Reshaping a minibinder against CbiX

An arginine on a loop of the cobalamin biosynthesis protein CbiX marked one end of the binding site, where it formed hydrogen bonds to the backbone of a 92-residue minibinder. The site continued across a second loop and onto a helical surface rich in alanine. The target came from a Planctomycetota bacterium. All structures here were predicted, and every verdict on binding came from scoring those models, not from measurement.

Target sequence: MLGILLVDHGSRRAEANAQLDDMAARVARLLPPGTPLATAHLDVCAPTIADGIAVLLARGCDELRVLLYFLSDGRHVREDIPGLVRAALAAHPQVRWSMGGALGPDDVLAQLMLARAGITPASSPP

Starting binder: GRRLSAREMLRRAERYLREMERLLRAGQYAELSRLFAEFQRLLARMAREYGPDDDDDDDDEDRRDQRVYERAYRARRRFARRVNEQLARQQQ

Co-folded model of the target and the binder:
Amino acid sequence: MLGILLVDHGSRRAEANAQLDDMAARVARLLPPGTPLATAHLDVCAPTIADGIAVLLARGCDELRVLLYFLSDGRHVREDIPGLVRAALAAHPQVRWSMGGALGPDDVLAQLMLARAGITPASSPP
Amino acid sequence: GRRLSAREMLRRAERYLREMERLLRAGQYAELSRLFAEFQRLLARMAREYGPDDDDDDDDEDRRDQRVYERAYRARRRFARRVNEQLARQQQ
């Protein structure tokens, strides 16, 4: 069973951490009903990556997809998160996992930026 | 209970790191994962209590605590790198 781990950096600000919960709800609506989804923060606050993985394992997930709520990632962040995931899964060698990339750059993100500024793109889809 | 000082939290973090590195070398992954979960929660608490602050008041005590937090964060980064090096290669 596939489980989703949505990860951000974490923040002291409750409003910023609540944005991850909002994004989790939005992602869940795009997935098959009942797909296990947990949030985690890289640093600063719970739930940690280990906490989020424990939630997904307790729900019977044997495959994980890590989603990054980062606009861009330095090579540093992309290298560290796999190590933290591997440490949390070290006792569960049967669990497969992979990690997506940061959100940008991407044409969809560029279109969103223009929309937020009230600018109509020069080329429209058919 | 009593709030731990930044130095007390760093000493705890360093004890976790030493034991986790020993367990990694020994291949004792069930215990490693359990200790790692505890370690991550300790670091999150350190970051919340002693990490970078919005306050513009830059006194010596705050800078000292921030350096302790930064040391623990760098140690976690080094541990994650060691885990990658060992476990990614042993996946054959």

The binder met the target with its second and third helices and the loop between them. In each round, a script made substitutions in the parent, the best design up to that point. Target residues are labelled as such below, and all others belong to the binder.

Round 1 combined A80→N and A88→E in the third helix. A80 had rested against target G83, while A88 only grazed target R86. Predicted binding was greatly reduced, and the starting design remained the parent. N80 still met target G83, and E88 found no steady partner. Farther away, F36 lost contact with target A50 and A88, and Q40 lost its hydrogen bond to the target A50 backbone. Although Y29 and N84 gained contacts, the binder may have sat less well overall. Neither substitution was tested alone, so the blame could not be assigned.

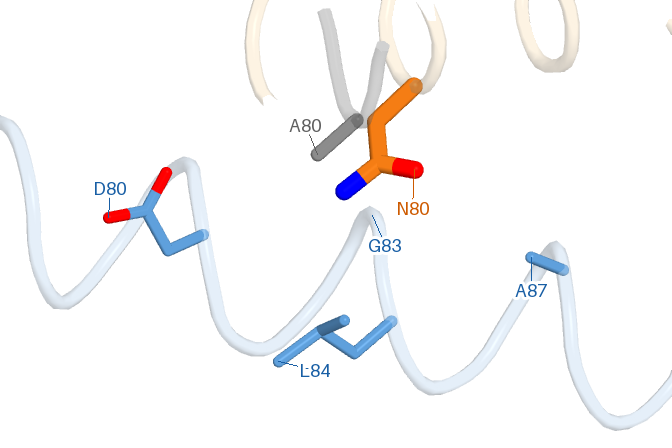
Binder A80→N near target D80, G83, L84 and A87, with the old side chain gray, the new one orange and target residues blue. In every panel, a dashed line is a polar contact in that particular model; only those that persist from model to model count as bonds in the text.

Round 2 made A47→G in the second helix, where the alanine had touched target V44 and hydrogen-bonded through its backbone to target R12, the loop arginine. The variant ranked higher and became the parent. G47 itself hardly touched either residue, but neighboring R48 gained a backbone-to-backbone hydrogen bond with target V44. R76 formed a salt bridge with target D43 as Y69 lost its bond there, and Q40 settled against target A50. Removing the methyl group probably let the two backbones fit together more closely.

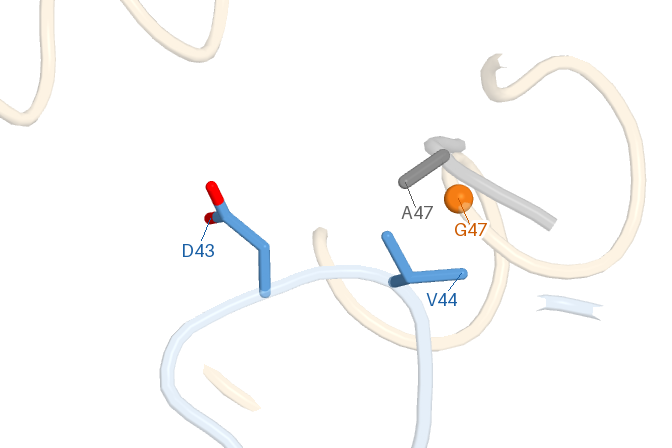
Binder A47→G beside target D43 and V44.

Round 3 paired R48→E with Q91→E. The backbone of R48 had bonded to target R12 and V44, while Q91, in the third helix, had hydrogen-bonded to target R86 and touched target W97. The calculation favored the pair, and both were carried forward. E48 kept the backbone bonds, lay against target C45 and hydrogen-bonded to the target A46 backbone. E91 gave up target W97 but formed a salt bridge with target R86, and S33 gained a bond to the target A88 backbone. Acidic side chains plausibly suited these arginine-bearing regions, though their separate contributions were unknown.

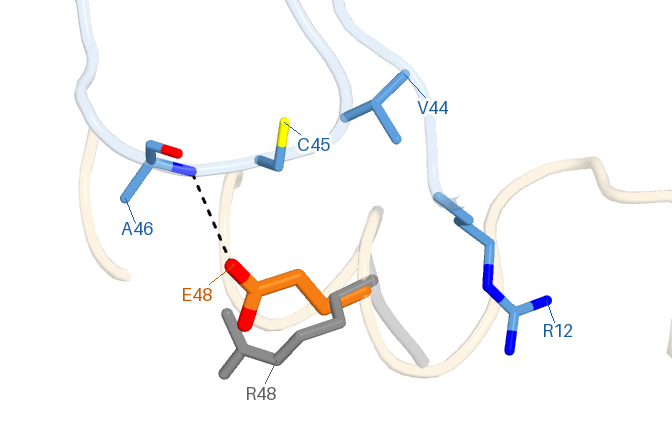
Binder R48→E with target R12, V44, C45 and A46.

Round 4 tried V68→L and Q90→E, at third-helix positions with no lasting target contact. Predicted binding was unchanged, and the parent stayed. Neither new side chain engaged the target, which probably explained the lack of effect.

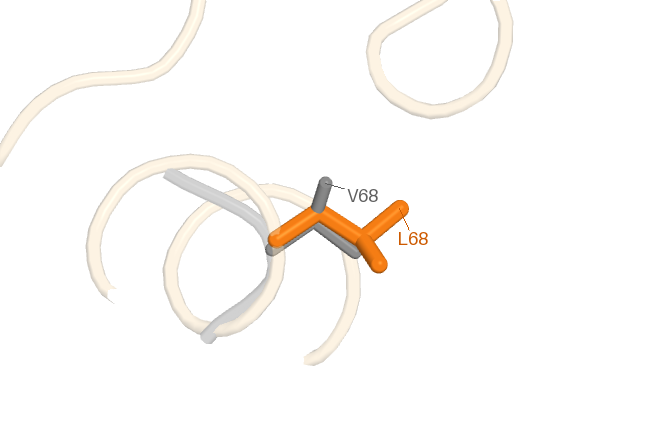
Binder V68→L, with no target residue near enough to draw.

Round 5 altered two loops with G27→R and D53→T. G27 had made no steady contact, whereas D53 had lain against target R12 in a salt bridge. The design ranked about level with the parent and was set aside. R27 found no partner, and T53 still touched target R12 without the charge pairing. That salt bridge was apparently worth little, as is common where water competes for charged groups.

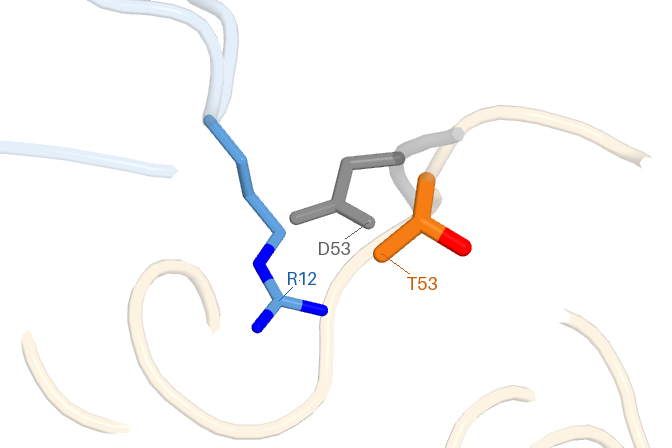
Binder D53→T beside target R12.

Round 6 introduced A88→G, at a residue that had just brushed target R86. The predicted effect was neutral, so the parent was retained. Glycine brushed the same arginine, and D53 eased away from target R12. The methyl group at binder position 88 seemed to contribute little.

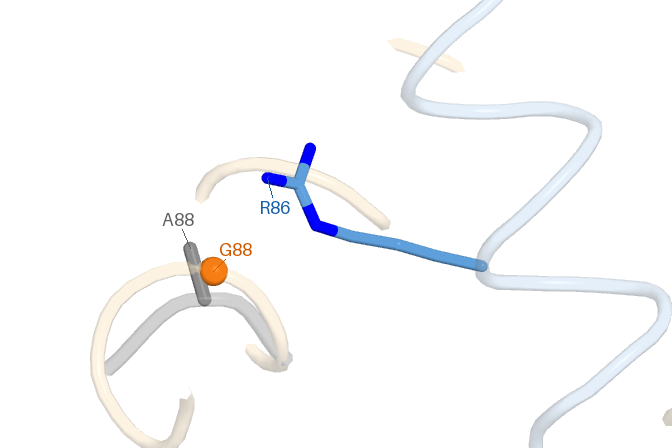
Binder A88→G near target R86.

Round 7 brought E49→L in the second helix and Y73→I in the third. E49 had made only glancing contact with target R12, and Y73 had leaned on target D43. This design was predicted to bind more tightly and became the parent. The L49 backbone hydrogen-bonded to target R12, while I73 stayed against target D43. R76 traded its bond to the target L42 backbone for close contact and a salt bridge with target D80, and Q40 gained a bond to the target I49 backbone. Leucine may have positioned the helix end better, or losing the aromatic ring may have made room for R76, but the round could not separate these ideas.

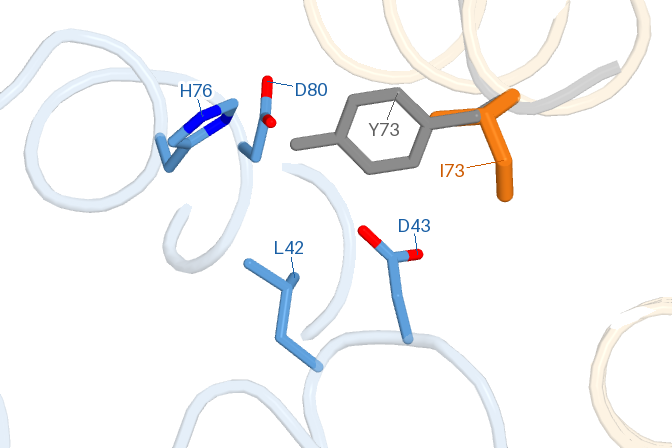
Binder Y73→I among target L42, D43, H76 and D80.

Round 8 combined D53→T with A80→L. D53 by now only skimmed target R12, and A80 lay against target D80 and G83. The ranking hardly moved, and neither substitution was kept. T53 touched target R12 and L80 also reached target L84, but Q40 lost its bonds to the target backbone and R81 came near the like-charged target R75. Gains and losses may have cancelled. Since leucine fitted here, bulk alone seemed an unlikely explanation for round 1.

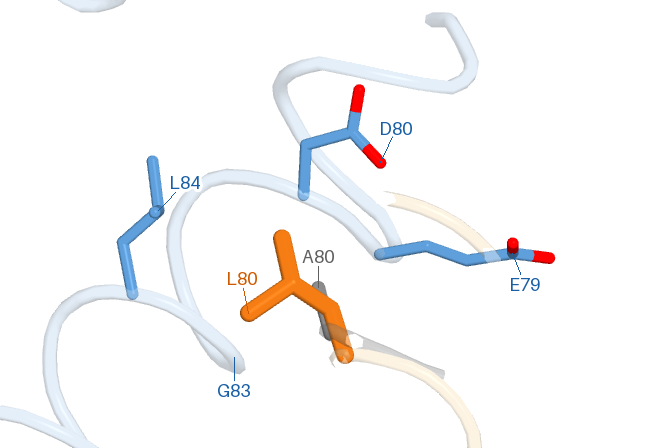
Binder A80→L with target E79, D80, G83 and L84.

Round 9 made Y29→F in the second helix, where tyrosine had rested on target A90. The calculation had no clear preference, and the parent stood. Phenylalanine made the same contact, suggesting that the hydroxyl group was dispensable.

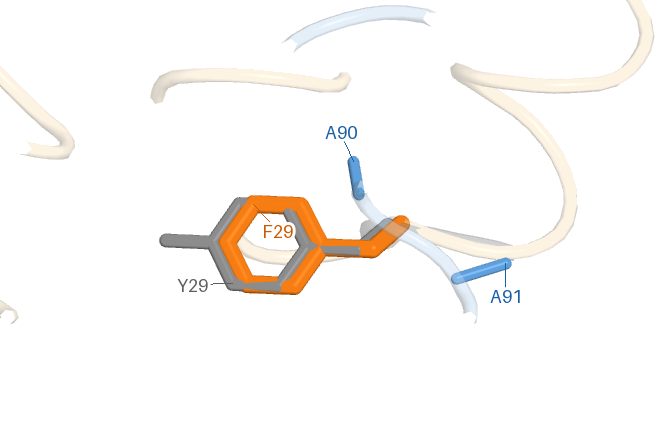
Binder Y29→F beside target A90 and A91.

Round 10 joined Q40→E to A80→L. Q40 had touched target T48 and bonded to the backbone of target I49 and A50, while A80 had met target D80 and G83. Predicted binding stayed about the same, leaving the parent in place. E40 kept only its contact with target T48. L80 again reached target L84, but R76 lost its salt bridge to target D80. Added hydrophobic contact perhaps offset the lost polar interactions.

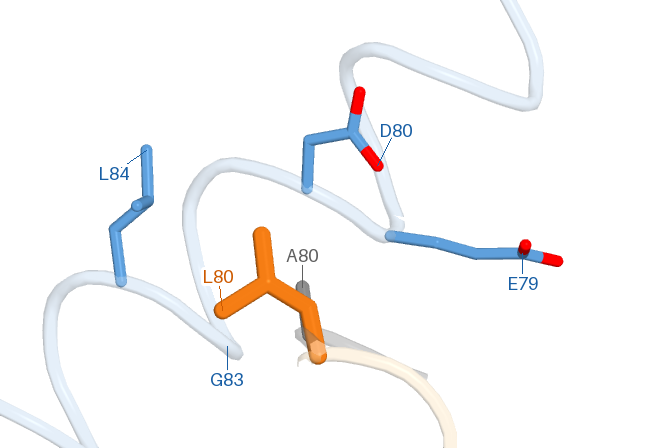
Binder A80→L near target E79, D80, G83 and L84.

Round 11 tested D60→E and L87→I in the third helix. D60 had no stable partner on the target, and L87 had lain along target R86. The variant ranked alongside the parent and was not adopted. E60 remained unengaged, and I87 preserved the contact, presumably because either hydrophobic isomer could cover the arginine's carbon chain.

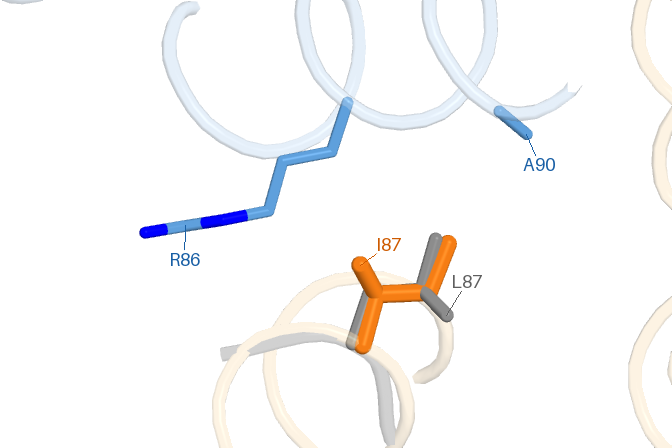
Binder L87→I with target R86 and A90.

Round 12 made A44→S, at a second-helix residue nestled against target C45 and A46. There was no appreciable predicted effect, and alanine was retained. Serine held the same contacts, while F79 newly touched target A87. The position apparently accepted a small side chain with or without a hydroxyl group.

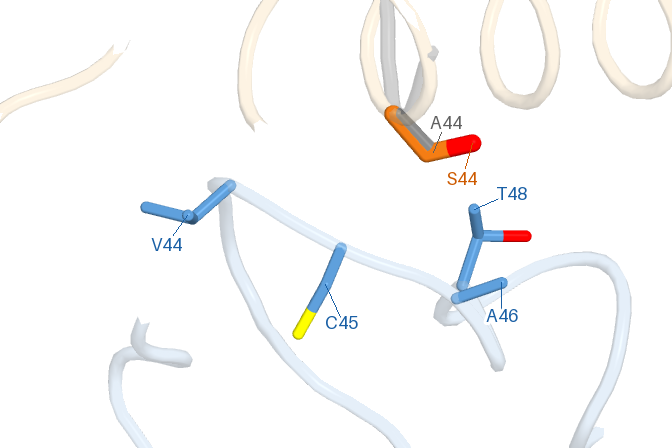
Binder A44→S beside target V44, C45, A46 and T48.

Round 13 applied G27→R and D53→T to the current parent, in which G27 lacked steady contact and D53 scarcely reached target R12. Predicted binding was unchanged, as was the parent. T53 rested against that arginine and R27 made no lasting contact, again suggesting that these loop side chains mattered little.

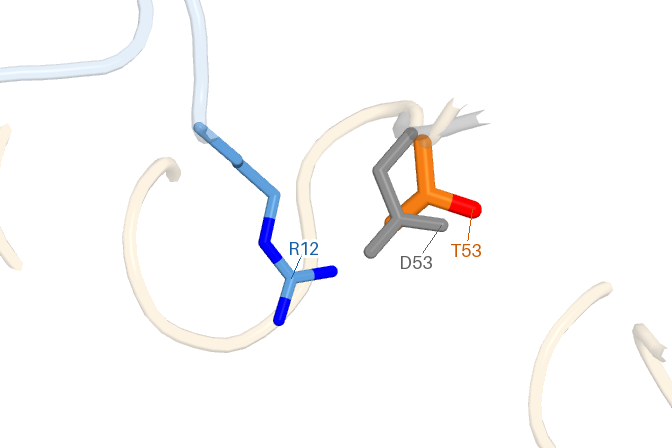
Binder D53→T near target R12.

Round 14 combined I73→V and N84→M in the third helix. I73 had pressed on target D43, and N84 had hydrogen-bonded to target R86 and the backbone of target E79 and G83. The calculation disfavored this design, and it was dropped. The shorter V73 hardly reached target D43, and R76 drew back from target D80. M84 touched target P82, G83 and R86 but made none of the former hydrogen bonds. Methionine lacks the amide that lets asparagine both donate and accept such bonds, which was a plausible cause, though the looser fit at binder position 73 could also have been responsible.

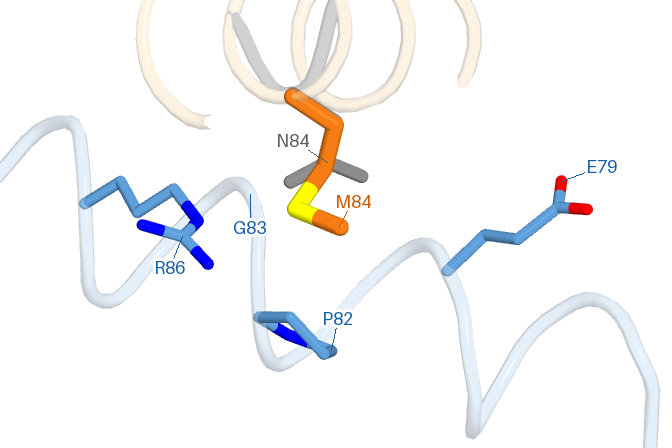
Binder N84→M among target E79, P82, G83 and R86.

Round 15 tried Q40→E alone, replacing the glutamine that touched target T48 and bonded to the backbone of target I49 and A50. It ranked about even with the parent, which was kept. E40 retained the contact with target T48 and the bond to target A50, while R76 lost its salt bridge to target D80. Glutamate can also accept a hydrogen bond from a backbone amide, which may have made it an adequate stand-in.

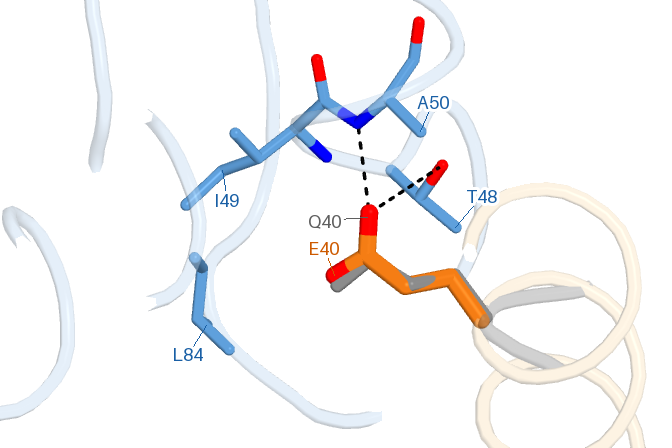
Binder Q40→E with target T48, I49, A50 and L84.

Round 16 paired L87→I with A88→G. The leucine had rested on target R86, which the alanine only grazed. Binding was predicted to be neither tighter nor weaker, and the pair was discarded. Each replacement behaved like its predecessor, in keeping with the tolerance seen earlier.

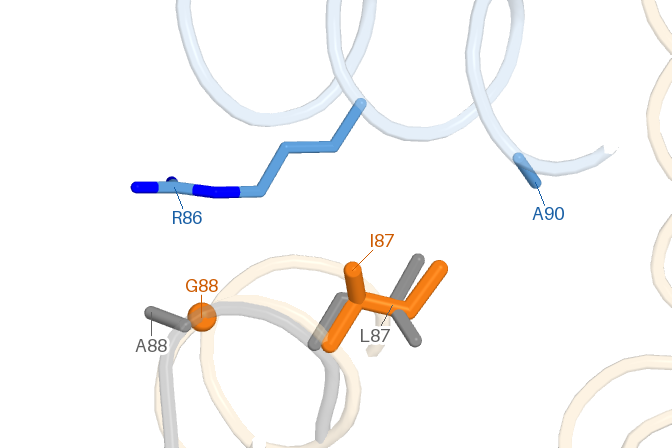
Binder L87→I and A88→G near target R86 and A90.

Round 17 made L87→I by itself, again replacing the leucine beside target R86. The predicted effect was neutral, and the parent remained. Isoleucine kept that contact, so the accompanying substitutions in rounds 11 and 16 had probably not been masking an effect.

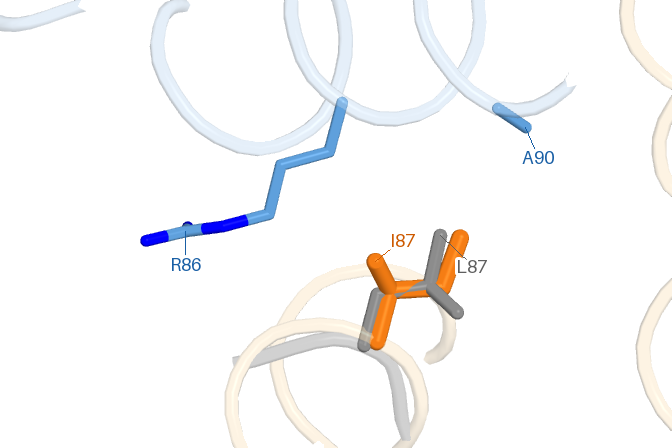
Binder L87→I beside target R86 and A90.

Round 18 combined F36→S and A88→G. From the second helix, F36 had covered target A50, L84, A87 and A88, while the binder's own A88 skimmed target R86. The design ranked about the same and did not replace the parent. S36 only brushed target A87, and G88 stayed marginal. Meanwhile S33 settled against target A88, Q40 against target L84 and N84 against target P82. These shifts may have compensated, but the contacts did not really explain why losing the ring cost so little.

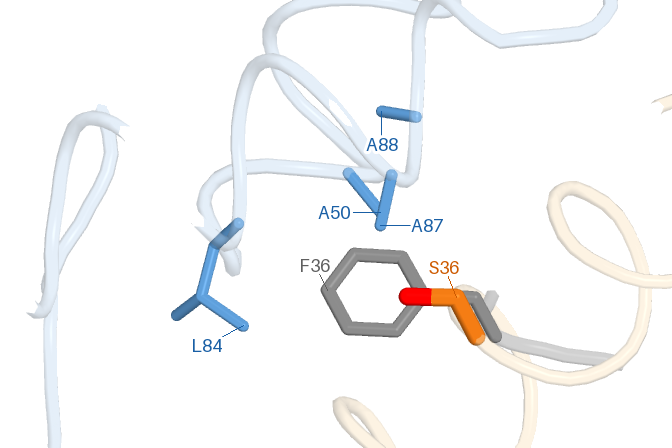
Binder F36→S with target A50, L84, A87 and A88.

The best design overall was the one from round 7, carrying A47→G, R48→E, E49→L, Y73→I and Q91→E. It ranked far higher than the start, and its interface was predicted with confidence.

Final binder: GRRLSAREMLRRAERYLREMERLLRAGQYAELSRLFAEFQRLLARMGELYGPDDDDDDDDEDRRDQRVYERAIRARRRFARRVNEQLARQEQ

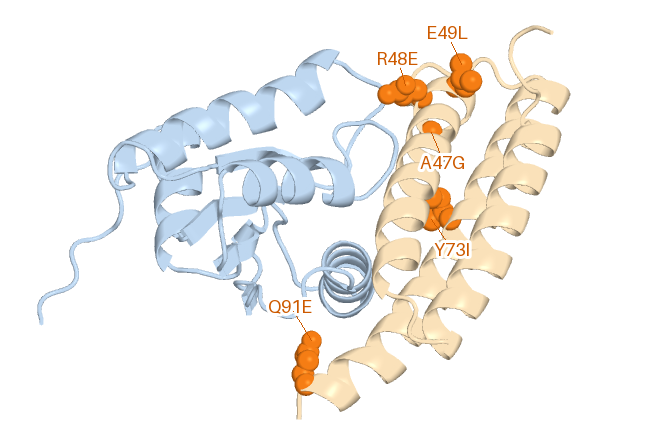
The whole final complex, with the target pale blue, the binder pale orange and side chains that differ from the start as orange spheres.

Against this target, the predictions favored a second helix whose end offered backbone hydrogen bonds to target R12 and V44. Glycine at binder position 47 was the only gain shown in isolation, while E48 and L49 each arrived in a favored pair. Along the third helix, the favored design placed I73 against target D43, positive R76 and R77 by the target's acidic D43 and D80 patch, the N84 amide on the target backbone, and negative E91 beside target R86. Polar S33 and Q40 also bonded to the target backbone, although S33, like R76 and R77, was never varied.

The predictions accepted either aromatic tried at binder position 29, alanine or serine at 44, and leucine or isoleucine at 87. They gave no net reward for extra bulk at 80 or for changes away from the interface, and even the well-connected F36 appeared replaceable. What they argued against was polar N80 together with acidic E88, and a shorter side chain at 73 together with a nonpolar one at 84.